# Reading a Nanobody Interface on an Alkyl Sulfatase C-Terminal Domain

## The target and its site

The target was an alkyl sulfatase C-terminal domain-containing protein from Planctomycetota, and the sequence shown may be only one domain of it.

Target sequence: MASPAPADFTAILARMIALIDTKLSPVQREKLATAMPSIQWEFPDVDTKLCLAASNDALRVAEPVDHPPFVVRMARSTLEDAAFGRRSLGAAFLAGRIHVRGMNPLRLREFIMLVDPLLESYREAYLESASPPSAPVS

The binder was a nanobody, a single antibody domain that makes most of its contacts through three loops, CDR1, CDR2 and CDR3. Both chains are numbered sequentially as shown, so the numbers do not follow an antibody scheme.

Starting nanobody: QVQLQESGGGLVQAGGSLRLSCVASGRTISDDLMVWFRQAPGKERKFVAAIWDDLLFYAESVKGRFTISRDNAKNTVHLQMNSLKPEDTAVYYCHSRDLKDGRSYWGKGTQVTVSS

Modelled complex:
Amino acid sequence: MASPAPADFTAILARMIALIDTKLSPVQREKLATAMPSIQWEFPDVDTKLCLAASNDALRVAEPVDHPPFVVRMARSTLEDAAFGRRSLGAAFLAGRIHVRGMNPLRLREFIMLVDPLLESYREAYLESASPPSAPVS
Amino acid sequence: QVQLQESGGGLVQAGGSLRLSCVASGRTISDDLMVWFRQAPGKERKFVAAIWDDLLFYAESVKGRFTISRDNAKNTVHLQMNSLKPEDTAVYYCHSRDLKDGRSYWGKGTQVTVSS
Repeated sequence: MASPAPADFTAILARMIALIDTKLSPVQREKLATAMPSIQWEFPDVDTKLCLAASNDALRVAEPVDHPPFVVRMARSTLEDAAFGRRSLGAAFLAGRIHVRGMNPLRLREFIMLVDPLLESYREAYLESASPPSAPVS
Repeated sequence: QVQLQESGGGLVQAGGSLRLSCVASGRTISDDLMVWFRQAPGKERKFVAAIWDDLLFYAESVKGRFTISRDNAKNTVHLQMNSLKPEDTAVYYCHSRDLKDGRSYWGKGTQVTVSS
């Protein structure tokens, strides 16, 4: 298929959100929805924004907004380096490679719990986009 | 105006100790993510240690040797550096990040030199 484009990255992110939803218990989803009912992800190096909307029922993709209450901004390469184990997301954050607006202690606690499911789901979504799916469901 | 002022740097023998301080003025830093970075000549700036609320973070290379702490009454963050090695030689920078509004502030740095 065609070379990667901004739409390809947006599709990977949307798939990542769907996969995260499959990894959360109802209690974890409720805590996430309470702390940060929306997370706007911004990737200025590839001109991509996407909102994760969290409710007790599901995680959903939503349209980005101009003044989001909670923003996480990084390069696409920063996310991919973390997902593939080249540099931890926490290390990138502490090094100042990740800009955050709207963080508070409750959000940080629940965001830390989100990190592993997020990175695992990004990895899965990325690998799906790079290869045709072939695994049978049994 | 917000200012961060580092102090406590200097020349020390390997195995020795130094205590760095970062005093803030113009804002209260008790709610900020406070970070120490270091930069050796010709190298990129590297994370050393951070404190936010009661959470502490350390680079692997300094874990067990360095301790970050905060004195909110004095609006100050400290870095206690023990068992110093020549590879710890760098300019150490204090960095304040307000995670609510996304603004951040840098100190001017203090030189630490560890001789063998």

Everything here, structures and outcomes alike, came from a prediction model rather than an experiment, and real binding may differ.

The site ran along the target from F93 to R109: the end of one helix, a loop, a short strand, another loop, and the start of a second helix. It mixed greasy side chains (F93, L94, M103, L108) with exposed backbone and several arginines.

In the starting design, the binder's L33 in CDR1 packed on the target's F93. Its F57 in CDR2 and the framework residue F47 covered L94, with F47 and F37 also reaching A95. W52 in CDR2 lay across M103, N104, P105 and L108. In CDR3, the side chain of R97 hydrogen-bonded to the backbone of F93, L99 packed on F93 and M103, and the backbones of L99 and K100 paired with the target's loop at G102 and M103. E44, in the framework, formed a salt bridge with the target's own R97.

## L55I

This mutant carried one substitution in CDR2, leucine to isoleucine at 55. It was about as likely to bind as the starting design, by the model, so the start remained the current lead. L55 had only grazed the target's L108, and I55 made no lasting contact. With so little contact to lose, a near-neutral result was unsurprising.

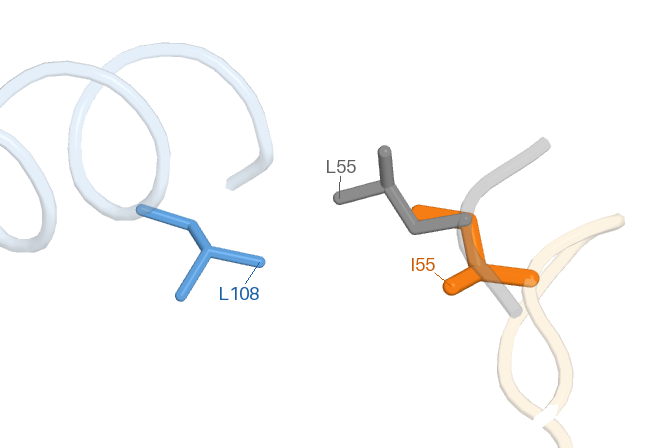
L55I in close-up, with the old side chain in gray, the new one in orange and the target's L108 in blue. Throughout, dashed lines are the polar contacts of just the one model drawn; the text goes by what most predictions agree on, which may be fewer bonds.

## L33M

Here leucine became methionine at 33, in CDR1. The mutant was more likely to bind, by the model, and became the current lead. Both side chains packed on the target's F93, so the list of contacts does not explain the gain. Methionine is longer and more flexible than leucine, and may have fitted better against that aromatic ring.

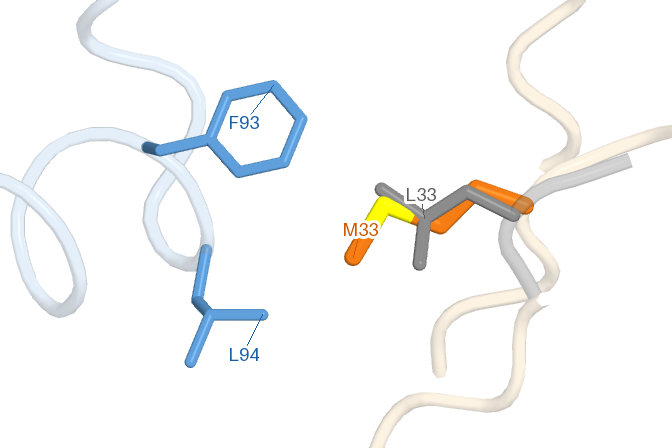
L33M in close-up, with the target's F93 and L94.

## A50W

The next substitution put tryptophan in place of alanine at 50, at the edge of CDR2. By the model, the mutant was far less likely to bind, and the lead with M33 stood. A50 had made only slight contact with the target's L94. With W50, the model could not settle on a trustworthy placement of the binder. Tryptophan is much larger than alanine, and the likeliest reading is that there was no room for it.

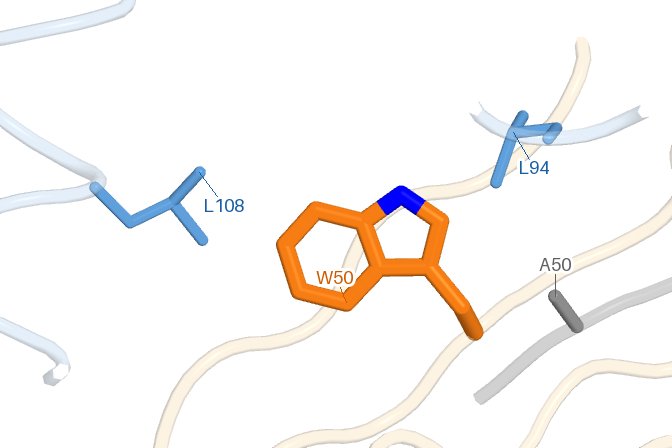
A50W in close-up, with the target's L94 and L108.

## R97Y

This mutant had tyrosine instead of arginine at 97, in CDR3. It was far less likely to bind, by the model, and the lead was unchanged. In that lead, the side chain of the binder's R97 hydrogen-bonded to the target's backbone at F93 and L94. The tyrosine version gave no dependable pose. Tyrosine can also hydrogen-bond, but it lacks arginine's charge and its several donors, which may be what this spot needed.

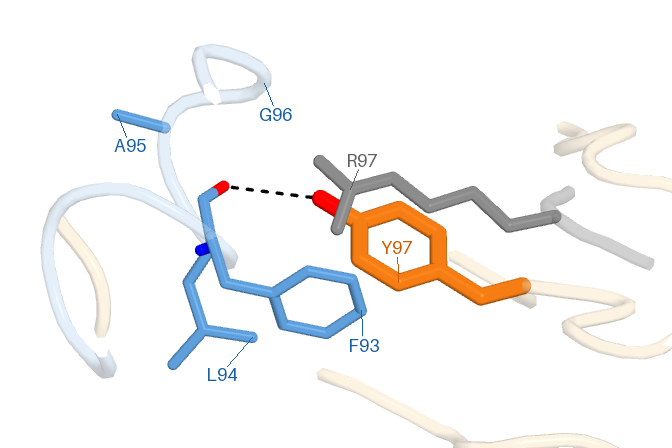
R97Y in close-up, with the target's F93, L94, A95 and G96.

## F57Y + L99V

Two substitutions came together: phenylalanine to tyrosine at 57 in CDR2, and leucine to valine at 99 in CDR3. The double mutant was far less likely to bind, by the model, and was not carried forward. F57 had covered the target's L94. L99 had packed on F93 and M103 while its backbone paired with G102 and M103. The model lost confidence in the whole arrangement. One change added a polar group and the other shortened a greasy side chain; this trial cannot separate them.

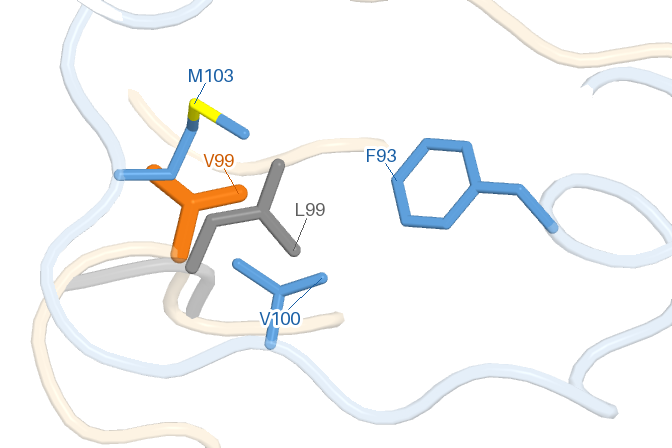
L99V in close-up, laid onto the earlier design's pose, with the target's F93, V100 and M103.

## L99W

Position 99 came up again, this time with leucine replaced by tryptophan alone. By the model, the mutant was far less likely to bind, so the lead kept its leucine. L99 sat against the target's F93 and M103, and W99 left the binder without a reliable position there. Tryptophan is greasy too, so its bulk is the more probable problem.

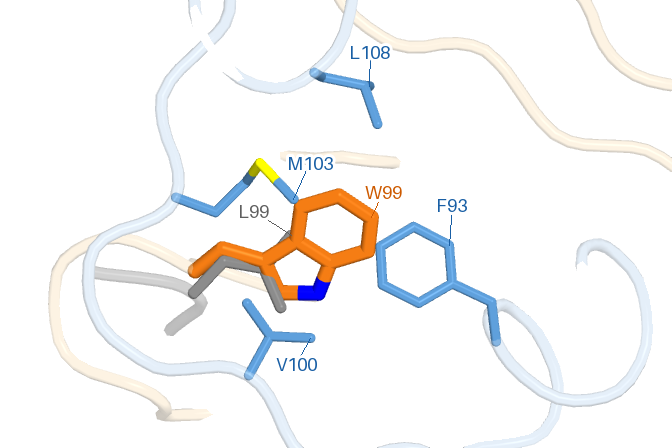
L99W in close-up, with the target's F93, V100, M103 and L108.

## R97F + K100G

This pair, both in CDR3, exchanged arginine for phenylalanine at 97 and lysine for glycine at 100. The outcome was a mutant far less likely to bind, by the model, and the lead held. R97 had supplied side-chain hydrogen bonds to the target's backbone at F93 and L94; K100 had used its own backbone to pair with G102. No confident placement survived. Phenylalanine cannot make R97's hydrogen bonds, though the glycine may have contributed as well.

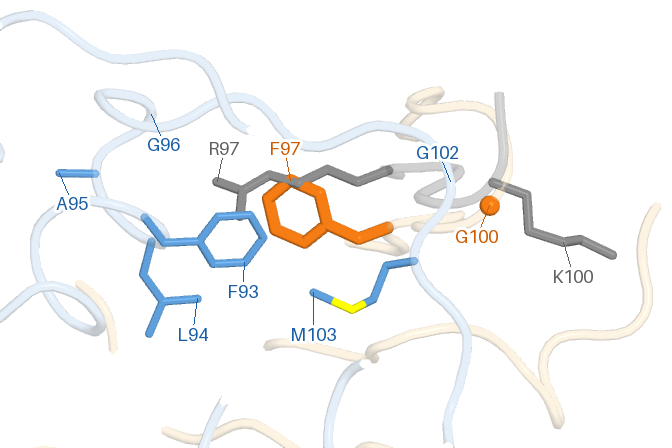
R97F and K100G in close-up, with the target's F93, L94, A95, G96, G102 and M103.

## V35M

In this mutant, valine gave way to methionine at 35, in CDR1. It was less likely to bind, by the model, though the loss was not among the large ones. V35 had just touched the target's L94, whereas M35 packed on it properly, and the binder's D53 gained contact with P105. More contact, then, came with a poorer result. The contacts do not say why; the larger side chain may have cost something in the fit around it.

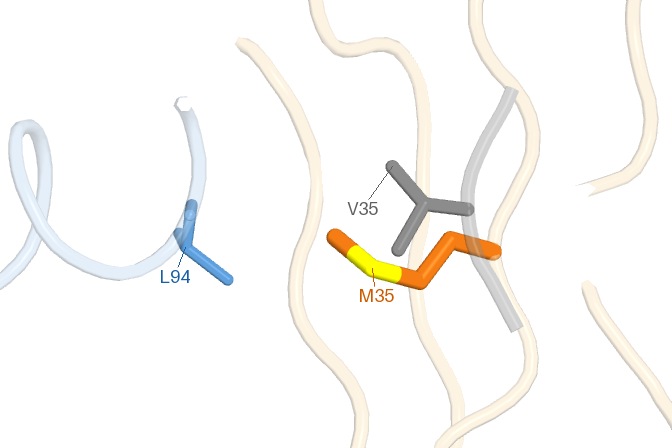
V35M in close-up, with the target's L94.

## R97T + D101I

Two CDR3 substitutions were combined here, arginine to threonine at 97 and aspartate to isoleucine at 101. The mutant was far less likely to bind, by the model, and the lead went on unaltered. R97 had held the target's backbone at F93 and L94, while D101 lay lightly against the target's R101. The new version had no pose worth trusting. Threonine is short and uncharged, and isoleucine removes a negative charge close to an arginine, so either change could have hurt.

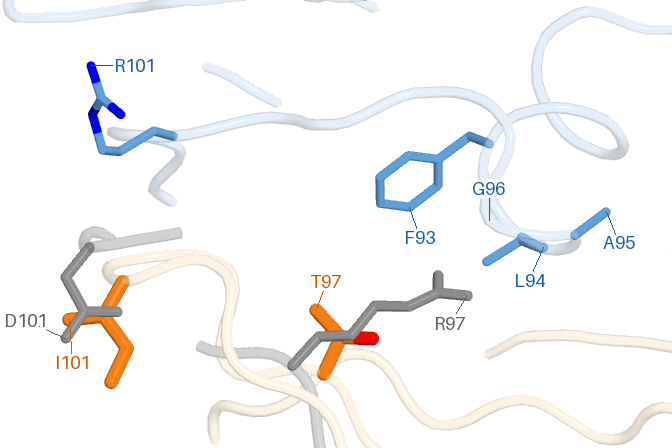
R97T and D101I in close-up, with the target's F93, L94, A95, G96 and R101.

## R97F + K100D

Phenylalanine returned at 97, now beside aspartate in place of lysine at 100. Again the mutant was far less likely to bind, by the model, and was dropped. The lead's side-chain hydrogen bonds from R97 and backbone pairing from K100 were no longer confidently placed. Losing arginine's hydrogen bonds is a reasonable suspect, but the lysine's change to a negative charge was not tested separately here.

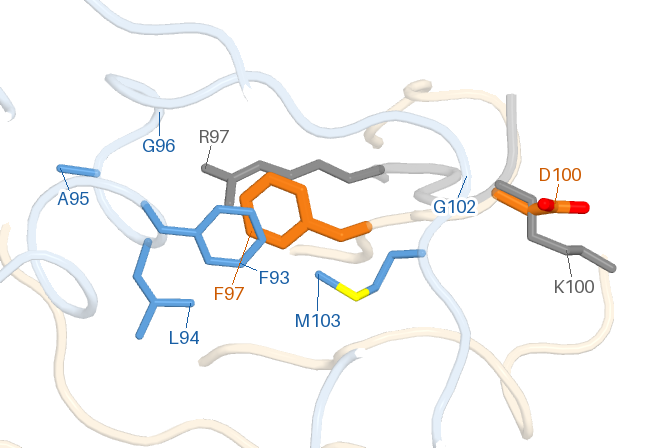
R97F and K100D in close-up, with the target's F93, L94, A95, G96, G102 and M103.

## F57L

A single CDR2 substitution replaced phenylalanine with leucine at 57. By the model, this mutant was far less likely to bind, and F57 stayed in the lead. The phenylalanine had packed on the target's L94; with leucine, the predicted complex was no longer dependable. Leucine is still greasy, which suggests that the flat, larger aromatic ring mattered at this spot.

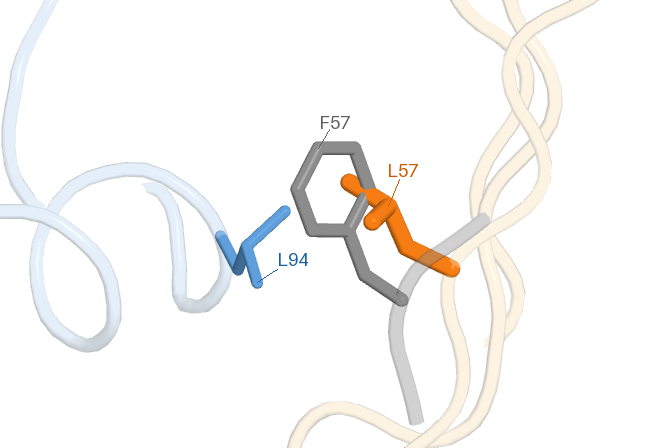
F57L in close-up, with the target's L94.

## L99I

Now leucine 99 became isoleucine, a side chain with the same atoms in a different branching pattern. The mutant was far less likely to bind, by the model, and the lead did not move. L99 had packed on F93 and M103, but I99 gave no confident placement. Since size and greasiness were matched, shape is the natural suspect.

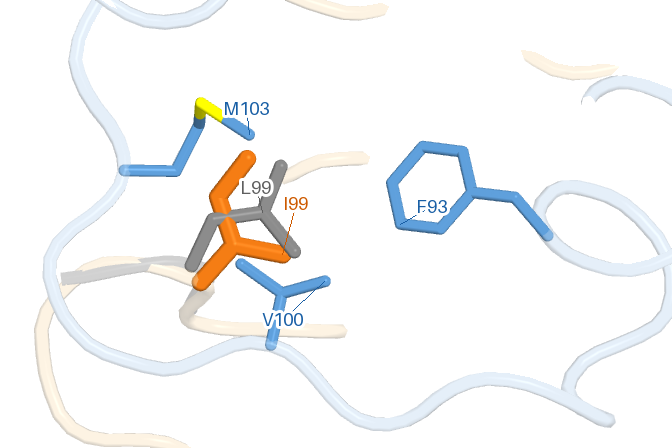
L99I in close-up, with the target's F93, V100 and M103.

## L99N

At the same position, asparagine stood in for leucine. This mutant, too, was far less likely to bind, by the model, and the lead continued as before. The contacts that L99 had made with F93 and M103 could not be reliably modelled with N99. Asparagine is polar, a poor match for a greasy patch.

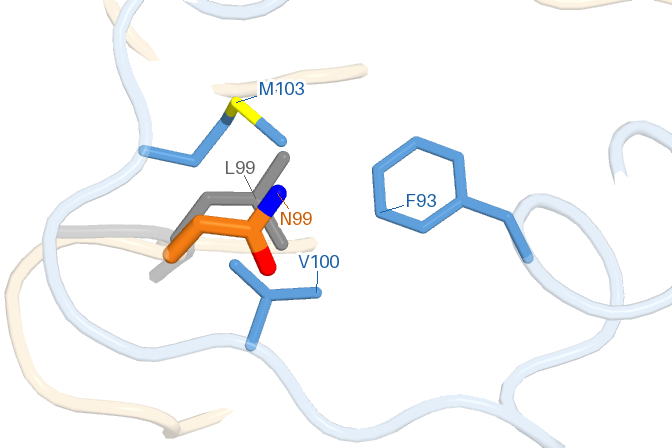
L99N in close-up, with the target's F93, V100 and M103.

## T28S + G102F

This mutant joined threonine to serine at 28 in CDR1 with glycine to phenylalanine at 102 in CDR3. It was less likely to bind, by the model, so neither change was kept. Position 28 had no steady contact before or after. The binder's G102 had lightly touched H99, V100 and R101; F102 packed on all three, and on V71 and R73 besides. D53 also gained contact with P105, but K100 lost its backbone pairing with the target's G102. That loss may have outweighed the added surface.

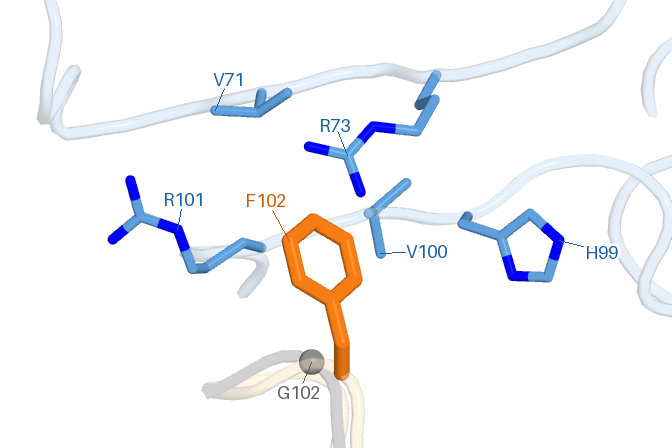
G102F in close-up, with the target's V71, R73, H99, V100 and R101.

## D101E

At 101 in CDR3, aspartate was replaced by glutamate. The mutant was more likely to bind, by the model, and became the current lead, now with M33 and E101. Both acids made the same light contact with the target's R101, so the contacts alone do not account for the gain. Glutamate keeps the negative charge on a longer side chain, which may suit a neighboring arginine a little better.

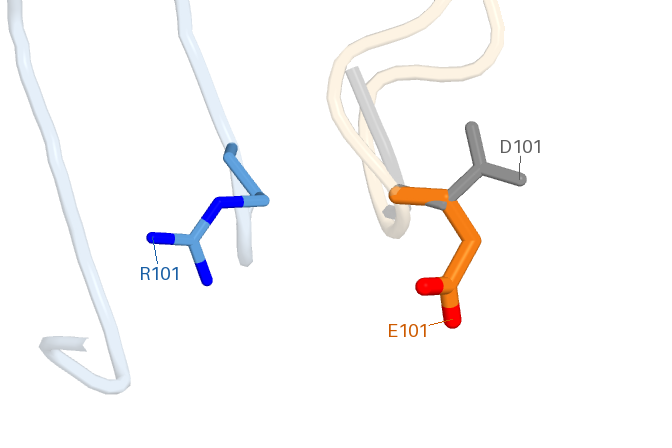
D101E in close-up, with the target's R101.

## V35I + G102A

Two small enlargements were paired: valine to isoleucine at 35 in CDR1, and glycine to alanine at 102 in CDR3. The mutant was far less likely to bind, by the model, and the lead stayed put. V35 had brushed the target's L94, and the binder's G102 had lightly met H99, V100 and R101. Neither contact could be placed with confidence afterwards. Both sites may be short of space, but the trial does not show which change did the damage.

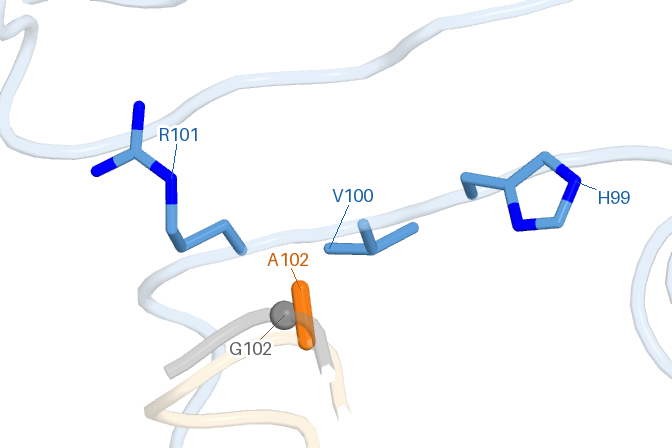
G102A in close-up, with the target's H99, V100 and R101.

## W52F + K100D

Tryptophan became phenylalanine at 52 in CDR2, together with lysine to aspartate at 100 in CDR3. This mutant was more likely to bind, by the model, and took over as the lead. F52 kept W52's contacts with N104, P105 and L108 but gave up M103. D100 retained the backbone pairing with the target's G102. Elsewhere, the binder's D54 formed a salt bridge with R109, L55 packed on R109, and L99 reached V100. Those new contacts may explain the gain, though credit cannot be divided between the two substitutions.

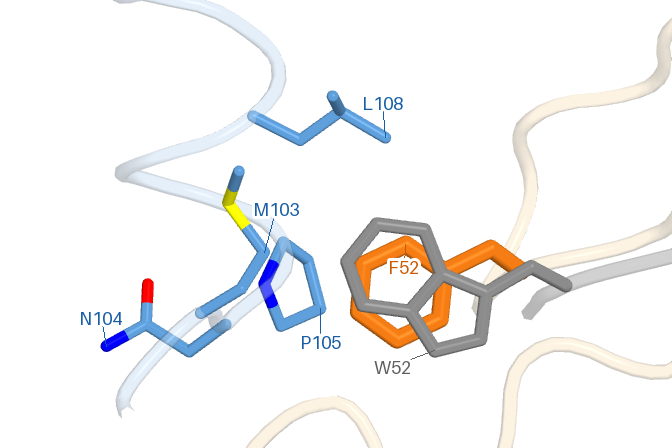
W52F in close-up, with the target's M103, N104, P105 and L108.

## The final design

That mutant was the overall best. It carried L33M, W52F, K100D and D101E, and was far more likely to bind than the start, by the model, with a confidently predicted interface.

Final sequence: QVQLQESGGGLVQAGGSLRLSCVASGRTISDDMMVWFRQAPGKERKFVAAIFDDLLFYAESVKGRFTISRDNAKNTVHLQMNSLKPEDTAVYYCHSRDLDEGRSYWGKGTQVTVSS

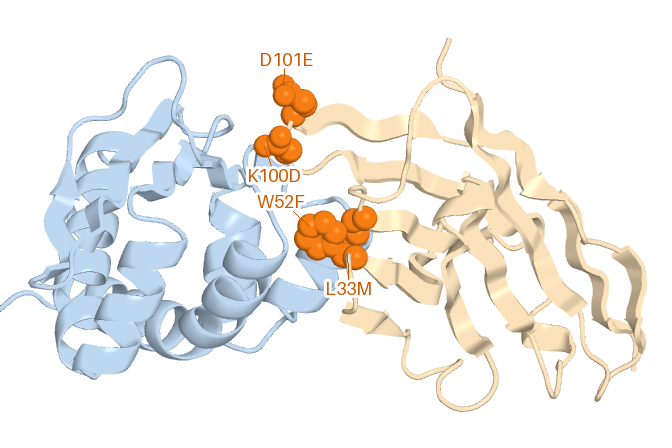
The whole final complex, with the target in pale blue, the binder in pale orange and the side chains that differ from the start as orange spheres.

## What this target wants from a binder

The predictions favored a greasy core with a precise shape. At 99, leucine was the side chain to keep against F93, V100 and M103: tryptophan, isoleucine and asparagine each failed alone in the model, and valine failed in company. At 57, the predictions favored phenylalanine over L94; leucine alone did badly, while tyrosine was seen only alongside L99V. Methionine at 33 suited F93.

Arginine at 97 looked just as important, because its side chain held the target's backbone around F93. Tyrosine did badly there alone, and phenylalanine and threonine did badly in pairs.

Around the target's arginines, the predictions favored acids: glutamate at 101 near R101, and D53 and D54, which both formed salt bridges with R109 in the final model. Aspartate at 100 was compatible with the best design, as was phenylalanine at 52, but their separate effects remain unknown. Position 55 tolerated isoleucine in the starting design, though L55 later gained contacts that were not there when that swap was tried.

What to avoid was extra bulk where the binder sat close: tryptophan at 50, methionine at 35 and, less certainly, anything larger than glycine at 102. V35M and G102F carried a broader lesson, since each mutant gained contacts and still fared worse. On this surface, the predictions favored fit over sheer contact.